# Mutations in a minibinder against human bone morphogenetic protein 10

The binder covered a largely hydrophobic surface of human bone morphogenetic protein 10, formed by β-strands and neighbouring loops. A strand of the 64-residue minibinder paired with an exposed strand edge of the target, and its third helix lay across the adjoining side chains.

Target sequence: NAKGNYCKRTPLYIDFKEIGWDSWIIAPPGYEAYECRGVCNYPLAEHLTPTKHAIIQALVHLKNSQKASKACCVPTKLEPISILYLDKGVVTYKFKYEGMAVSECGCR

Starting binder sequence: MLRKFEKELNNMNSMSLSERQDLLKRITKYFSVKLEDFDVNDDSQVHKMLEHLQIFVRKAIKAQ

The predicted pose of the binder on its target:
Amino acid sequence: NAKGNYCKRTPLYIDFKEIGWDSWIIAPPGYEAYECRGVCNYPLAEHLTPTKHAIIQALVHLKNSQKASKACCVPTKLEPISILYLDKGVVTYKFKYEGMAVSECGCR
Amino acid sequence: MLRKFEKELNNMNSMSLSERQDLLKRITKYFSVKLEDFDVNDDSQVHKMLEHLQIFVRKAIKAQ
């Protein structure tokens, strides 16, 4: 069995107090943001939606690791969360605060 | 006024959509809350916002 820690989405809970953002975010106190972890080894699986550039980079690395790094395991789709926060002293509720949670990971 | 809001928020699950909408309107007016990307006619959005407002009201009571 291949022992690859291939690129995938993994849980990552964010506690806003822990990162100091509770100074301006009133609610929620935290949320599940996820993160992308793992390697992008050639050949890159189709479900990782690799770009042609990522495939080429992964192949160059395979042939000579000194010439290129591996492609990166990164978010390819992000989703919003709802927050209640302070914006220049005004309590503001934003239902779609974009770019906060990972829904899909891939190789780029 | 804060404790009245808190009591109402604690009972929001027993409210109708129109009752939750009224509560939300009264709280947002009282605190002058700015709303973005929000659909007051969507029950799930109203409910989620009231959950966030419950946290806010509880913090405001503790700060007194």

All structures and outcomes were computed by structure prediction, and none was measured in an assay. Each mutant was built from and compared with the parent, meaning the best design up to that point.

## Leucine 35 to phenylalanine and isoleucine 55 to methionine

In the binder's strand, Leu35 grazed target Tyr93, while Ile55 in the third helix rested on target Ala27. The sequence containing both mutations was predicted to bind more loosely. Phe35 packed against target Tyr93 and Met55 added target Pro28 and Pro29, but binder Glu36 lost a backbone hydrogen bond to target Tyr93. The extra bulk may have disturbed strand pairing.

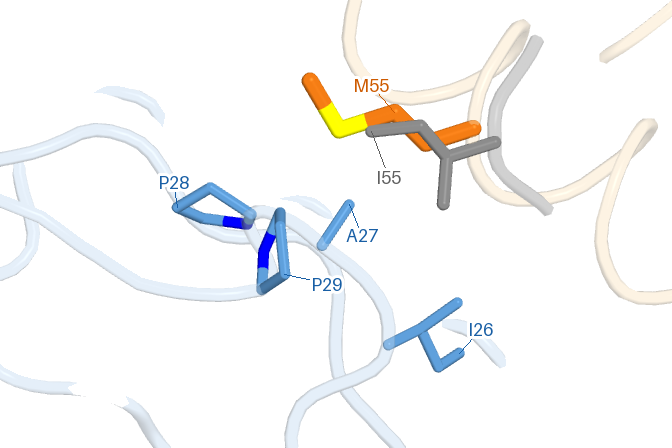
Isoleucine 55 to methionine, with the old side chain gray, the new one orange, and target Ile26, Ala27, Pro28 and Pro29 blue. In every panel, a dashed line is a polar contact in that particular model; the text follows the consensus of the predictions, so the two can differ.

## Phenylalanine 38 to leucine

Phe38, in the loop after the binder's strand, lay against target Tyr93. When leucine was tried, modelled binding held steady. Leu38 kept that contact, suggesting that it did not require an aromatic ring.

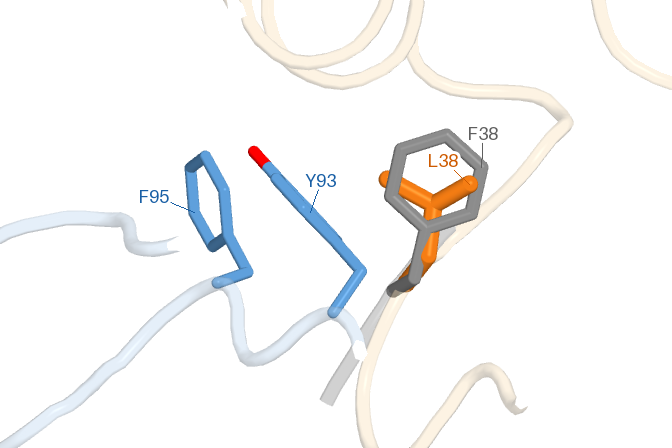
Phenylalanine 38 to leucine, beside target Tyr93 and Phe95.

## Valine 33 to leucine, leucine 35 to methionine and histidine 52 to methionine

Binder Val33, just before the strand, touched target Val91, and Leu35 grazed target Tyr93. His52, in the third helix, contacted target Ala27, Pro28, Ile83 and Tyr93 and hydrogen-bonded to the backbone of target Ser82. The mutant was predicted to associate less readily than the parent. All three positions kept their packing, but Met52 lacked the hydrogen bond. A flexible chain may suit this site less than a ring, although no mutation was isolated.

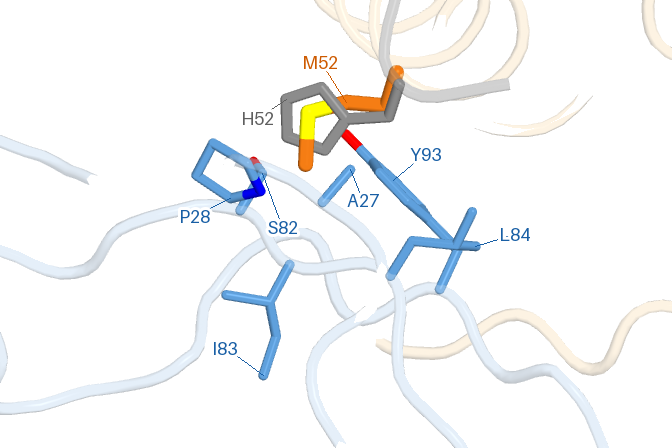
Histidine 52 to methionine, among target Ala27, Pro28, Ser82, Ile83 and Tyr93.

## Aspartate 37 to leucine, glutamine 45 to tyrosine and histidine 52 to glutamate

The binder's loop residue Asp37 touched target Lys96, Gln45 in the third helix met target Phe95, and His52 sat between the target's loops and strands. With these mutations introduced, predicted affinity fell sharply. Leu37 made no lasting contact, Tyr45 stayed on target Phe95, and Glu52 retained only target Ala27 and Tyr93. Binder Glu36 also lost its salt bridge to target Lys94 and its backbone bond to target Phe95. Placing a carboxylate among nonpolar groups probably contributed.

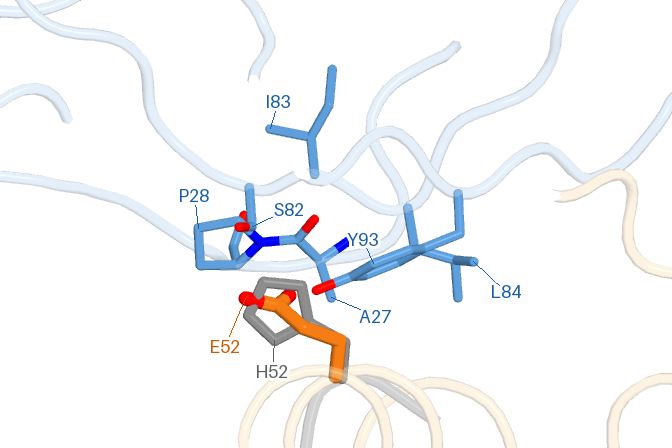
Histidine 52 to glutamate, among target Ala27, Pro28, Ser82, Ile83 and Tyr93.

## Lysine 34 to arginine, leucine 35 to alanine and aspartate 37 to glycine

Lys34, in the binder's strand, formed backbone hydrogen bonds with target Val91 and Tyr93 and touched target Thr92. Leu35 skimmed target Tyr93, and Asp37 met target Lys96. With these mutations, computed affinity rose, and the mutant became the parent. Arg34 kept the lysine's contacts and added packing against target Val90 and a salt bridge to target Asp87, while Ala35 and Gly37 made only marginal contact. Arginine's longer reach was a plausible cause, though the other mutations may have contributed.

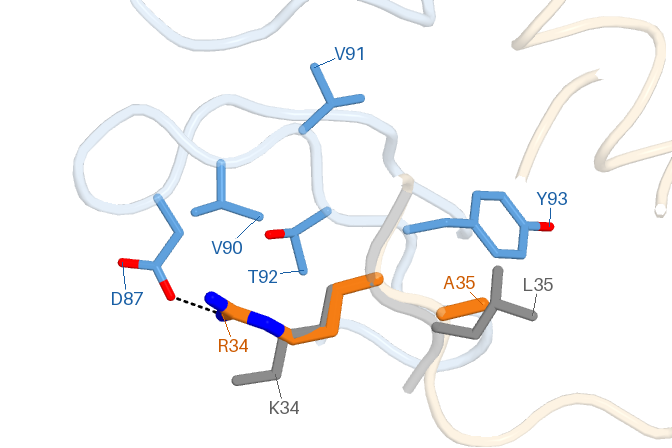
Lysine 34 to arginine and leucine 35 to alanine, with target Asp87, Val90, Val91, Thr92 and Tyr93.

## Valine 33 to isoleucine

Binder Val33 rested on target Val91. The sequence containing isoleucine was predicted to bind with unchanged tightness. Ile33 kept the same partner, so a slightly larger β-branched side chain apparently fitted without benefit.

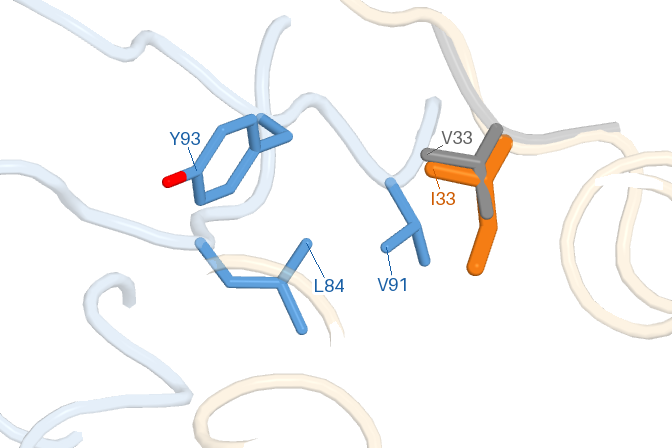
Valine 33 to isoleucine, near target Leu84, Val91 and Tyr93.

## Serine 32 to lysine, alanine 35 to isoleucine and histidine 52 to glycine

The binder's loop residue Ser32 brushed target Val90 and Val91, and Ala35 brushed target Tyr93. His52 now touched target Leu84 as well as its earlier partners. When this combination was tried, modelled binding dropped. Lys32 and Ile35 remained peripheral, and Gly52 scarcely reached target Ala27 and Leu84. Removing the ring probably left a gap in the interface, and glycine also tends to destabilize helices.

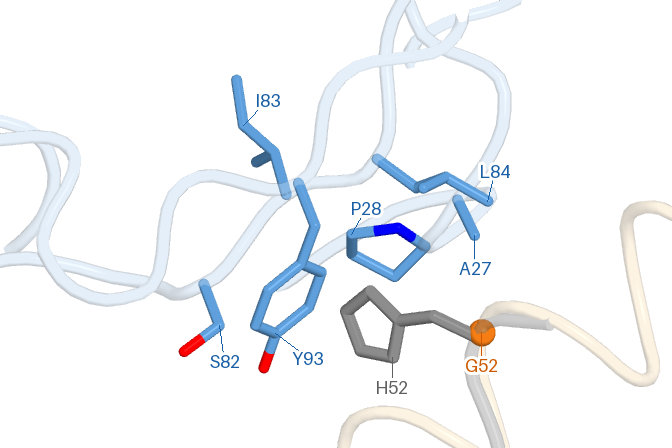
Histidine 52 to glycine, among target Ala27, Ser82, Ile83, Leu84 and Tyr93.

## Glutamate 36 to aspartate

Glu36, in the binder's strand, formed backbone hydrogen bonds with target Tyr93 and Phe95 and leaned on target Lys94. The mutant was predicted to associate as readily as the parent. Asp36 lost the lysine contact but kept both bonds, suggesting that the backbone mattered most here.

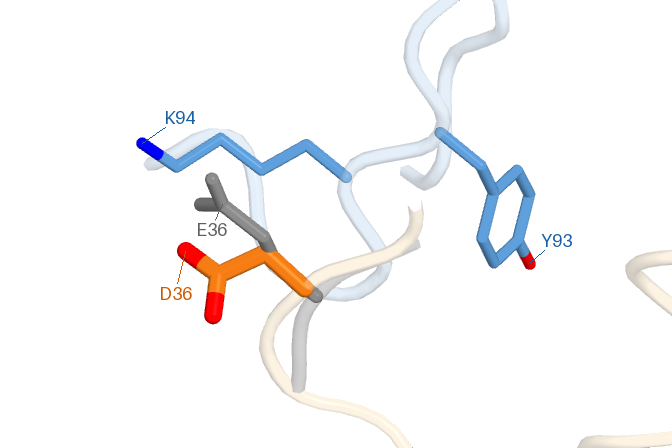
Glutamate 36 to aspartate, beside target Tyr93 and Lys94.

## Alanine 35 to phenylalanine and phenylalanine 38 to valine

Binder Ala35 lightly touched target Tyr93, and Phe38 packed against it. With both mutations introduced, predicted affinity fell. The new residues made similar contacts, but binder His52 and Leu53 lost target Leu84, and His52 also lost target Ile83. A bulky ring at position 35, present in an earlier unfavourable mutant too, may have shifted the helix.

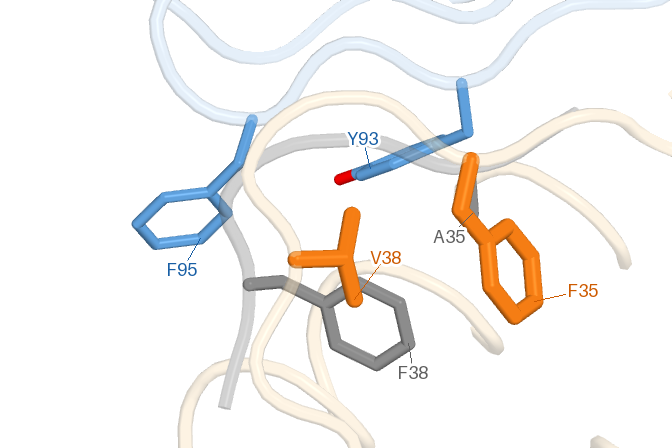
Alanine 35 to phenylalanine and phenylalanine 38 to valine, with target Tyr93 and Phe95.

## Arginine 34 to tyrosine and histidine 52 to tryptophan

Binder Arg34 formed the salt bridge to target Asp87, and His52 the hydrogen bond to target Ser82. With these mutations, computed affinity stayed where it was. Both interactions disappeared, but Tyr34 preserved the strand pairing and Trp52 covered the histidine's site. Broad aromatic packing may have offset the losses.

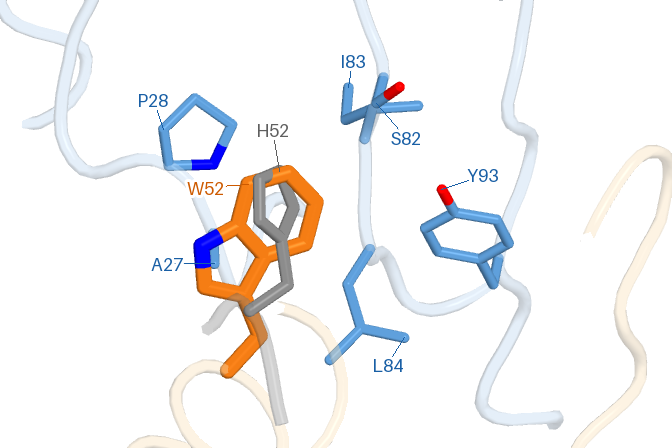
Histidine 52 to tryptophan, among target Ala27, Pro28, Ser82, Ile83, Leu84 and Tyr93.

## Valine 33 to phenylalanine

Binder Val33 shared target Val91 with binder Phe56. The sequence containing phenylalanine at position 33 was predicted to bind far more loosely. Phe33 still touched target Val91, but Phe56 no longer did. Since isoleucine had been tolerated, the larger ring probably crowded the place where strand and helix converged.

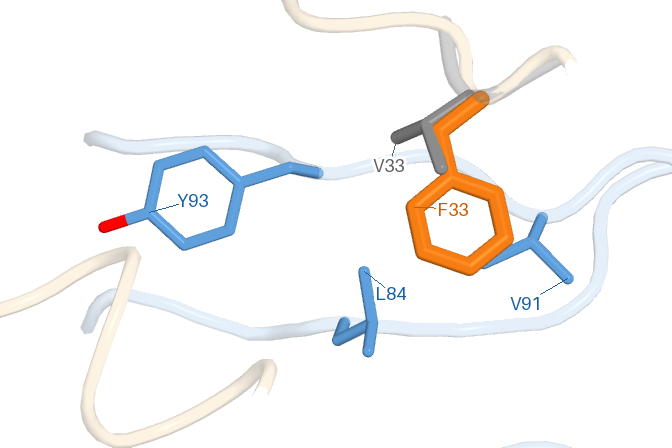
Valine 33 to phenylalanine, near target Leu84, Val91 and Tyr93.

## Lysine 48 to isoleucine

Lys48, in the binder's third helix, only skimmed target Ser82 and Tyr93. When isoleucine was tried, modelled binding held steady. Ile48 also approached target Phe95, but all its contacts were apparently too light to matter.

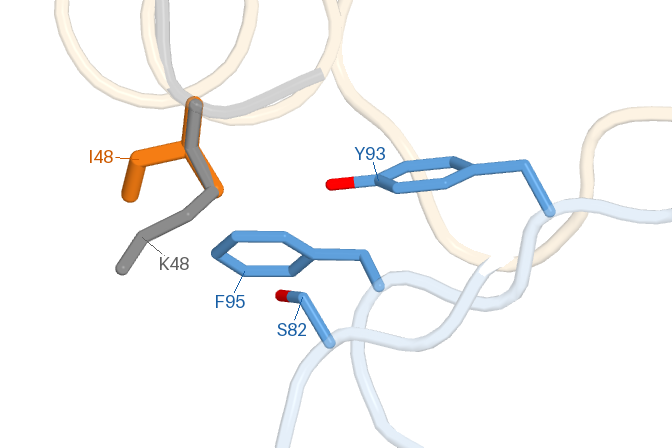
Lysine 48 to isoleucine, near target Ser82, Tyr93 and Phe95.

## Arginine 34 to leucine and phenylalanine 38 to leucine

Binder Arg34 paired with the target strand and bridged to target Asp87, while Phe38 lay on target Tyr93. The mutant was predicted to associate far less readily than the parent. It could not be placed reliably on the target, so contacts offered no explanation. Leu38 had been tolerated in the starting design, which pointed tentatively to Leu34 or to the combination.

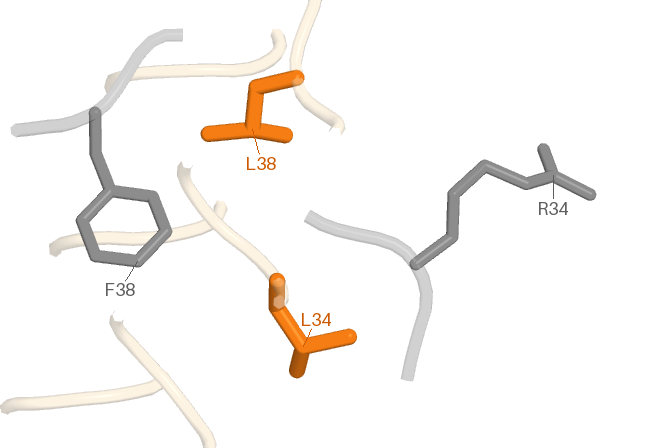
Arginine 34 to leucine and phenylalanine 38 to leucine, with the parent overlaid on the mutant's pose and no target residue near enough to draw.

## Leucine 53 to isoleucine

Leu53, in the binder's third helix, packed against target Leu84. With isoleucine introduced, predicted affinity held. Ile53 only grazed target Leu84, and binder His52 lost that residue while gaining packing against target Ser82, suggesting that the patch tolerated small rearrangements.

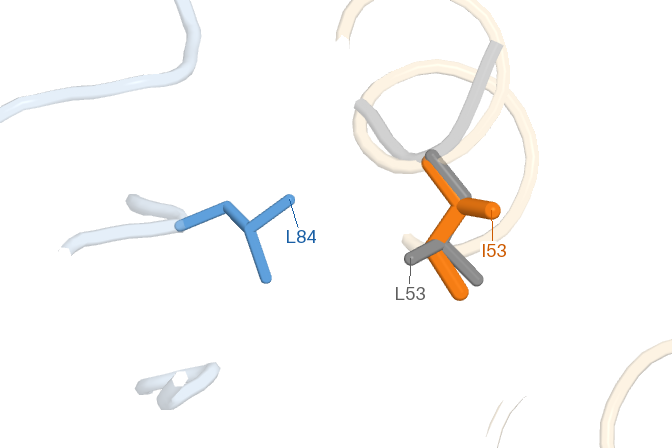
Leucine 53 to isoleucine, beside target Leu84.

## Lysine 48 to leucine

Binder Lys48 made only glancing contact with target Ser82 and Tyr93. With leucine, computed affinity rose slightly, and the mutation was carried forward. Leu48 packed against target Phe95, which isoleucine had merely brushed. Leucine's shape, and perhaps its greater preference for helices, may explain the difference.

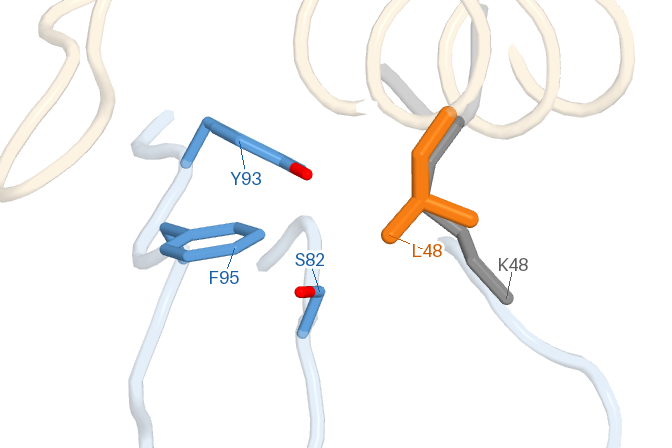
Lysine 48 to leucine, near target Ser82, Tyr93 and Phe95.

## Arginine 20 to lysine and phenylalanine 38 to valine

Arg20, in the binder's second helix, had no persistent target contact, while Phe38 touched target Tyr93 and Phe95 in this parent. The sequence containing both mutations was predicted to bind slightly more tightly and became the parent. Lys20 also lacked a lasting contact, and Val38 kept only target Tyr93, so the contacts did not explain the gain. The result did suggest that Phe35 had been the liability in its earlier pairing with Val38.

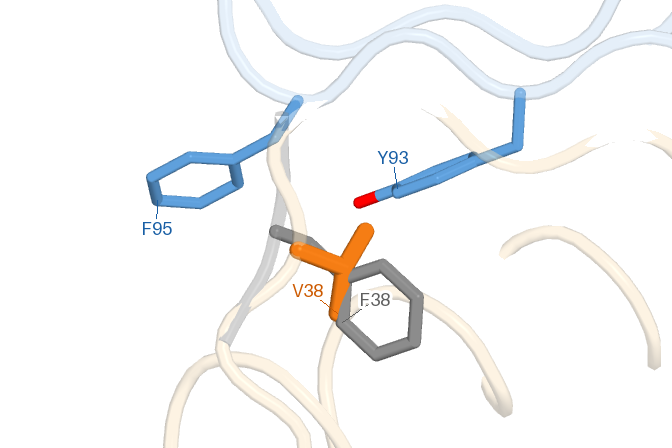
Phenylalanine 38 to valine, beside target Tyr93 and Phe95.

## Methionine 49 to leucine

Met49, in the binder's third helix, rested on target Tyr93. When leucine was tried, modelled binding held steady. Leu49 kept the contact and binder Ala35 joined it, perhaps offsetting the loss of the salt bridges to target Asp87 and Lys94.

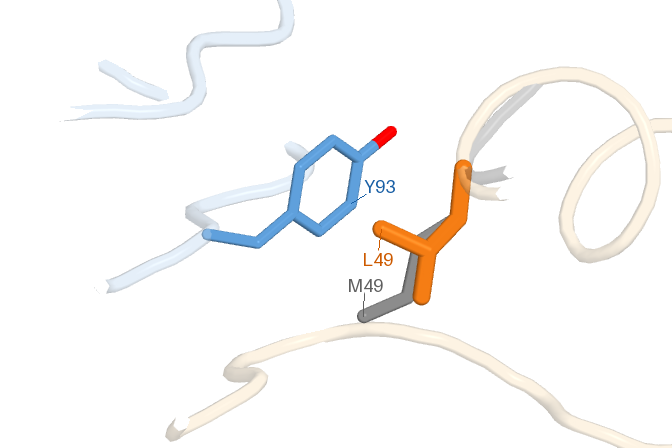
Methionine 49 to leucine, beside target Tyr93.

## Glutamine 45 to isoleucine and histidine 52 to tryptophan

Binder Gln45 touched target Phe95, and His52 contacted target Ala27, Ser82, Ile83, Leu84 and Tyr93. The mutant was predicted to associate slightly less readily than the parent. Both positions kept their contacts and Trp52 added target Pro28, but binder Leu48 exchanged target Phe95 for target Ser82. Losing that hydrophobic contact may account for the small decline.

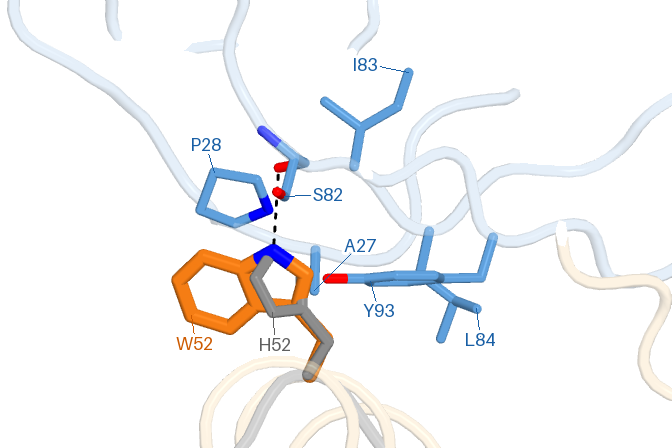
Histidine 52 to tryptophan, with target Ala27, Pro28, Ser82, Ile83, Leu84 and Tyr93.

## The resulting design and the target's preferences

The best design carried arginine 20 to lysine, lysine 34 to arginine, leucine 35 to alanine, aspartate 37 to glycine, phenylalanine 38 to valine and lysine 48 to leucine. Its interface was modelled with confidence, and its predicted binding was far stronger than that of the starting design.

Final binder sequence: MLRKFEKELNNMNSMSLSEKQDLLKRITKYFSVRAEGVDVNDDSQVHLMLEHLQIFVRKAIKAQ

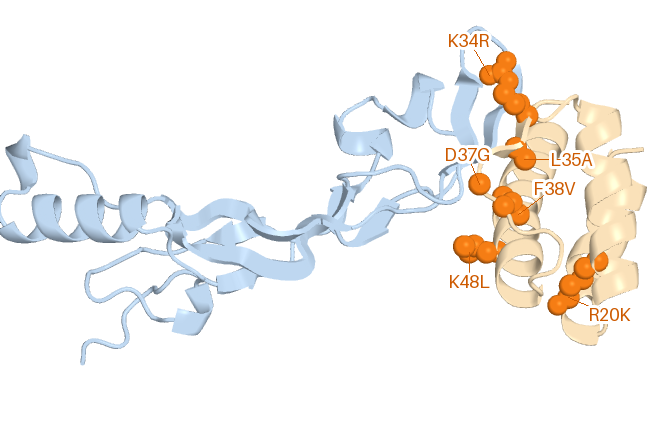
The whole final complex, with the target pale blue, the binder pale orange and side chains that differ from the start as orange spheres.

The predictions favoured a binder strand whose backbone at positions 34 and 36 paired with target Val91, Tyr93 and Phe95. The preferred strand had arginine at 34, within reach of target Asp87, followed by a small residue at 35 and either acidic residue at 36. In the flanking loops, valine or isoleucine suited position 33, and a modest hydrophobic side chain sufficed at 38.

On the binder's helix, they favoured an aromatic ring at 52, with histidine retained and tryptophan roughly tolerated, and leucine at 48 against target Phe95. Hydrophobic residues at 49, 53, 55 and 56 covered target Tyr93, Leu84, Ala27 and Ile26. The clearest thing to avoid was phenylalanine at 33. Leucine at 34, phenylalanine at 35, and glycine, glutamate or methionine at 52 also accompanied weaker predicted binding, although each was tested only alongside other mutations.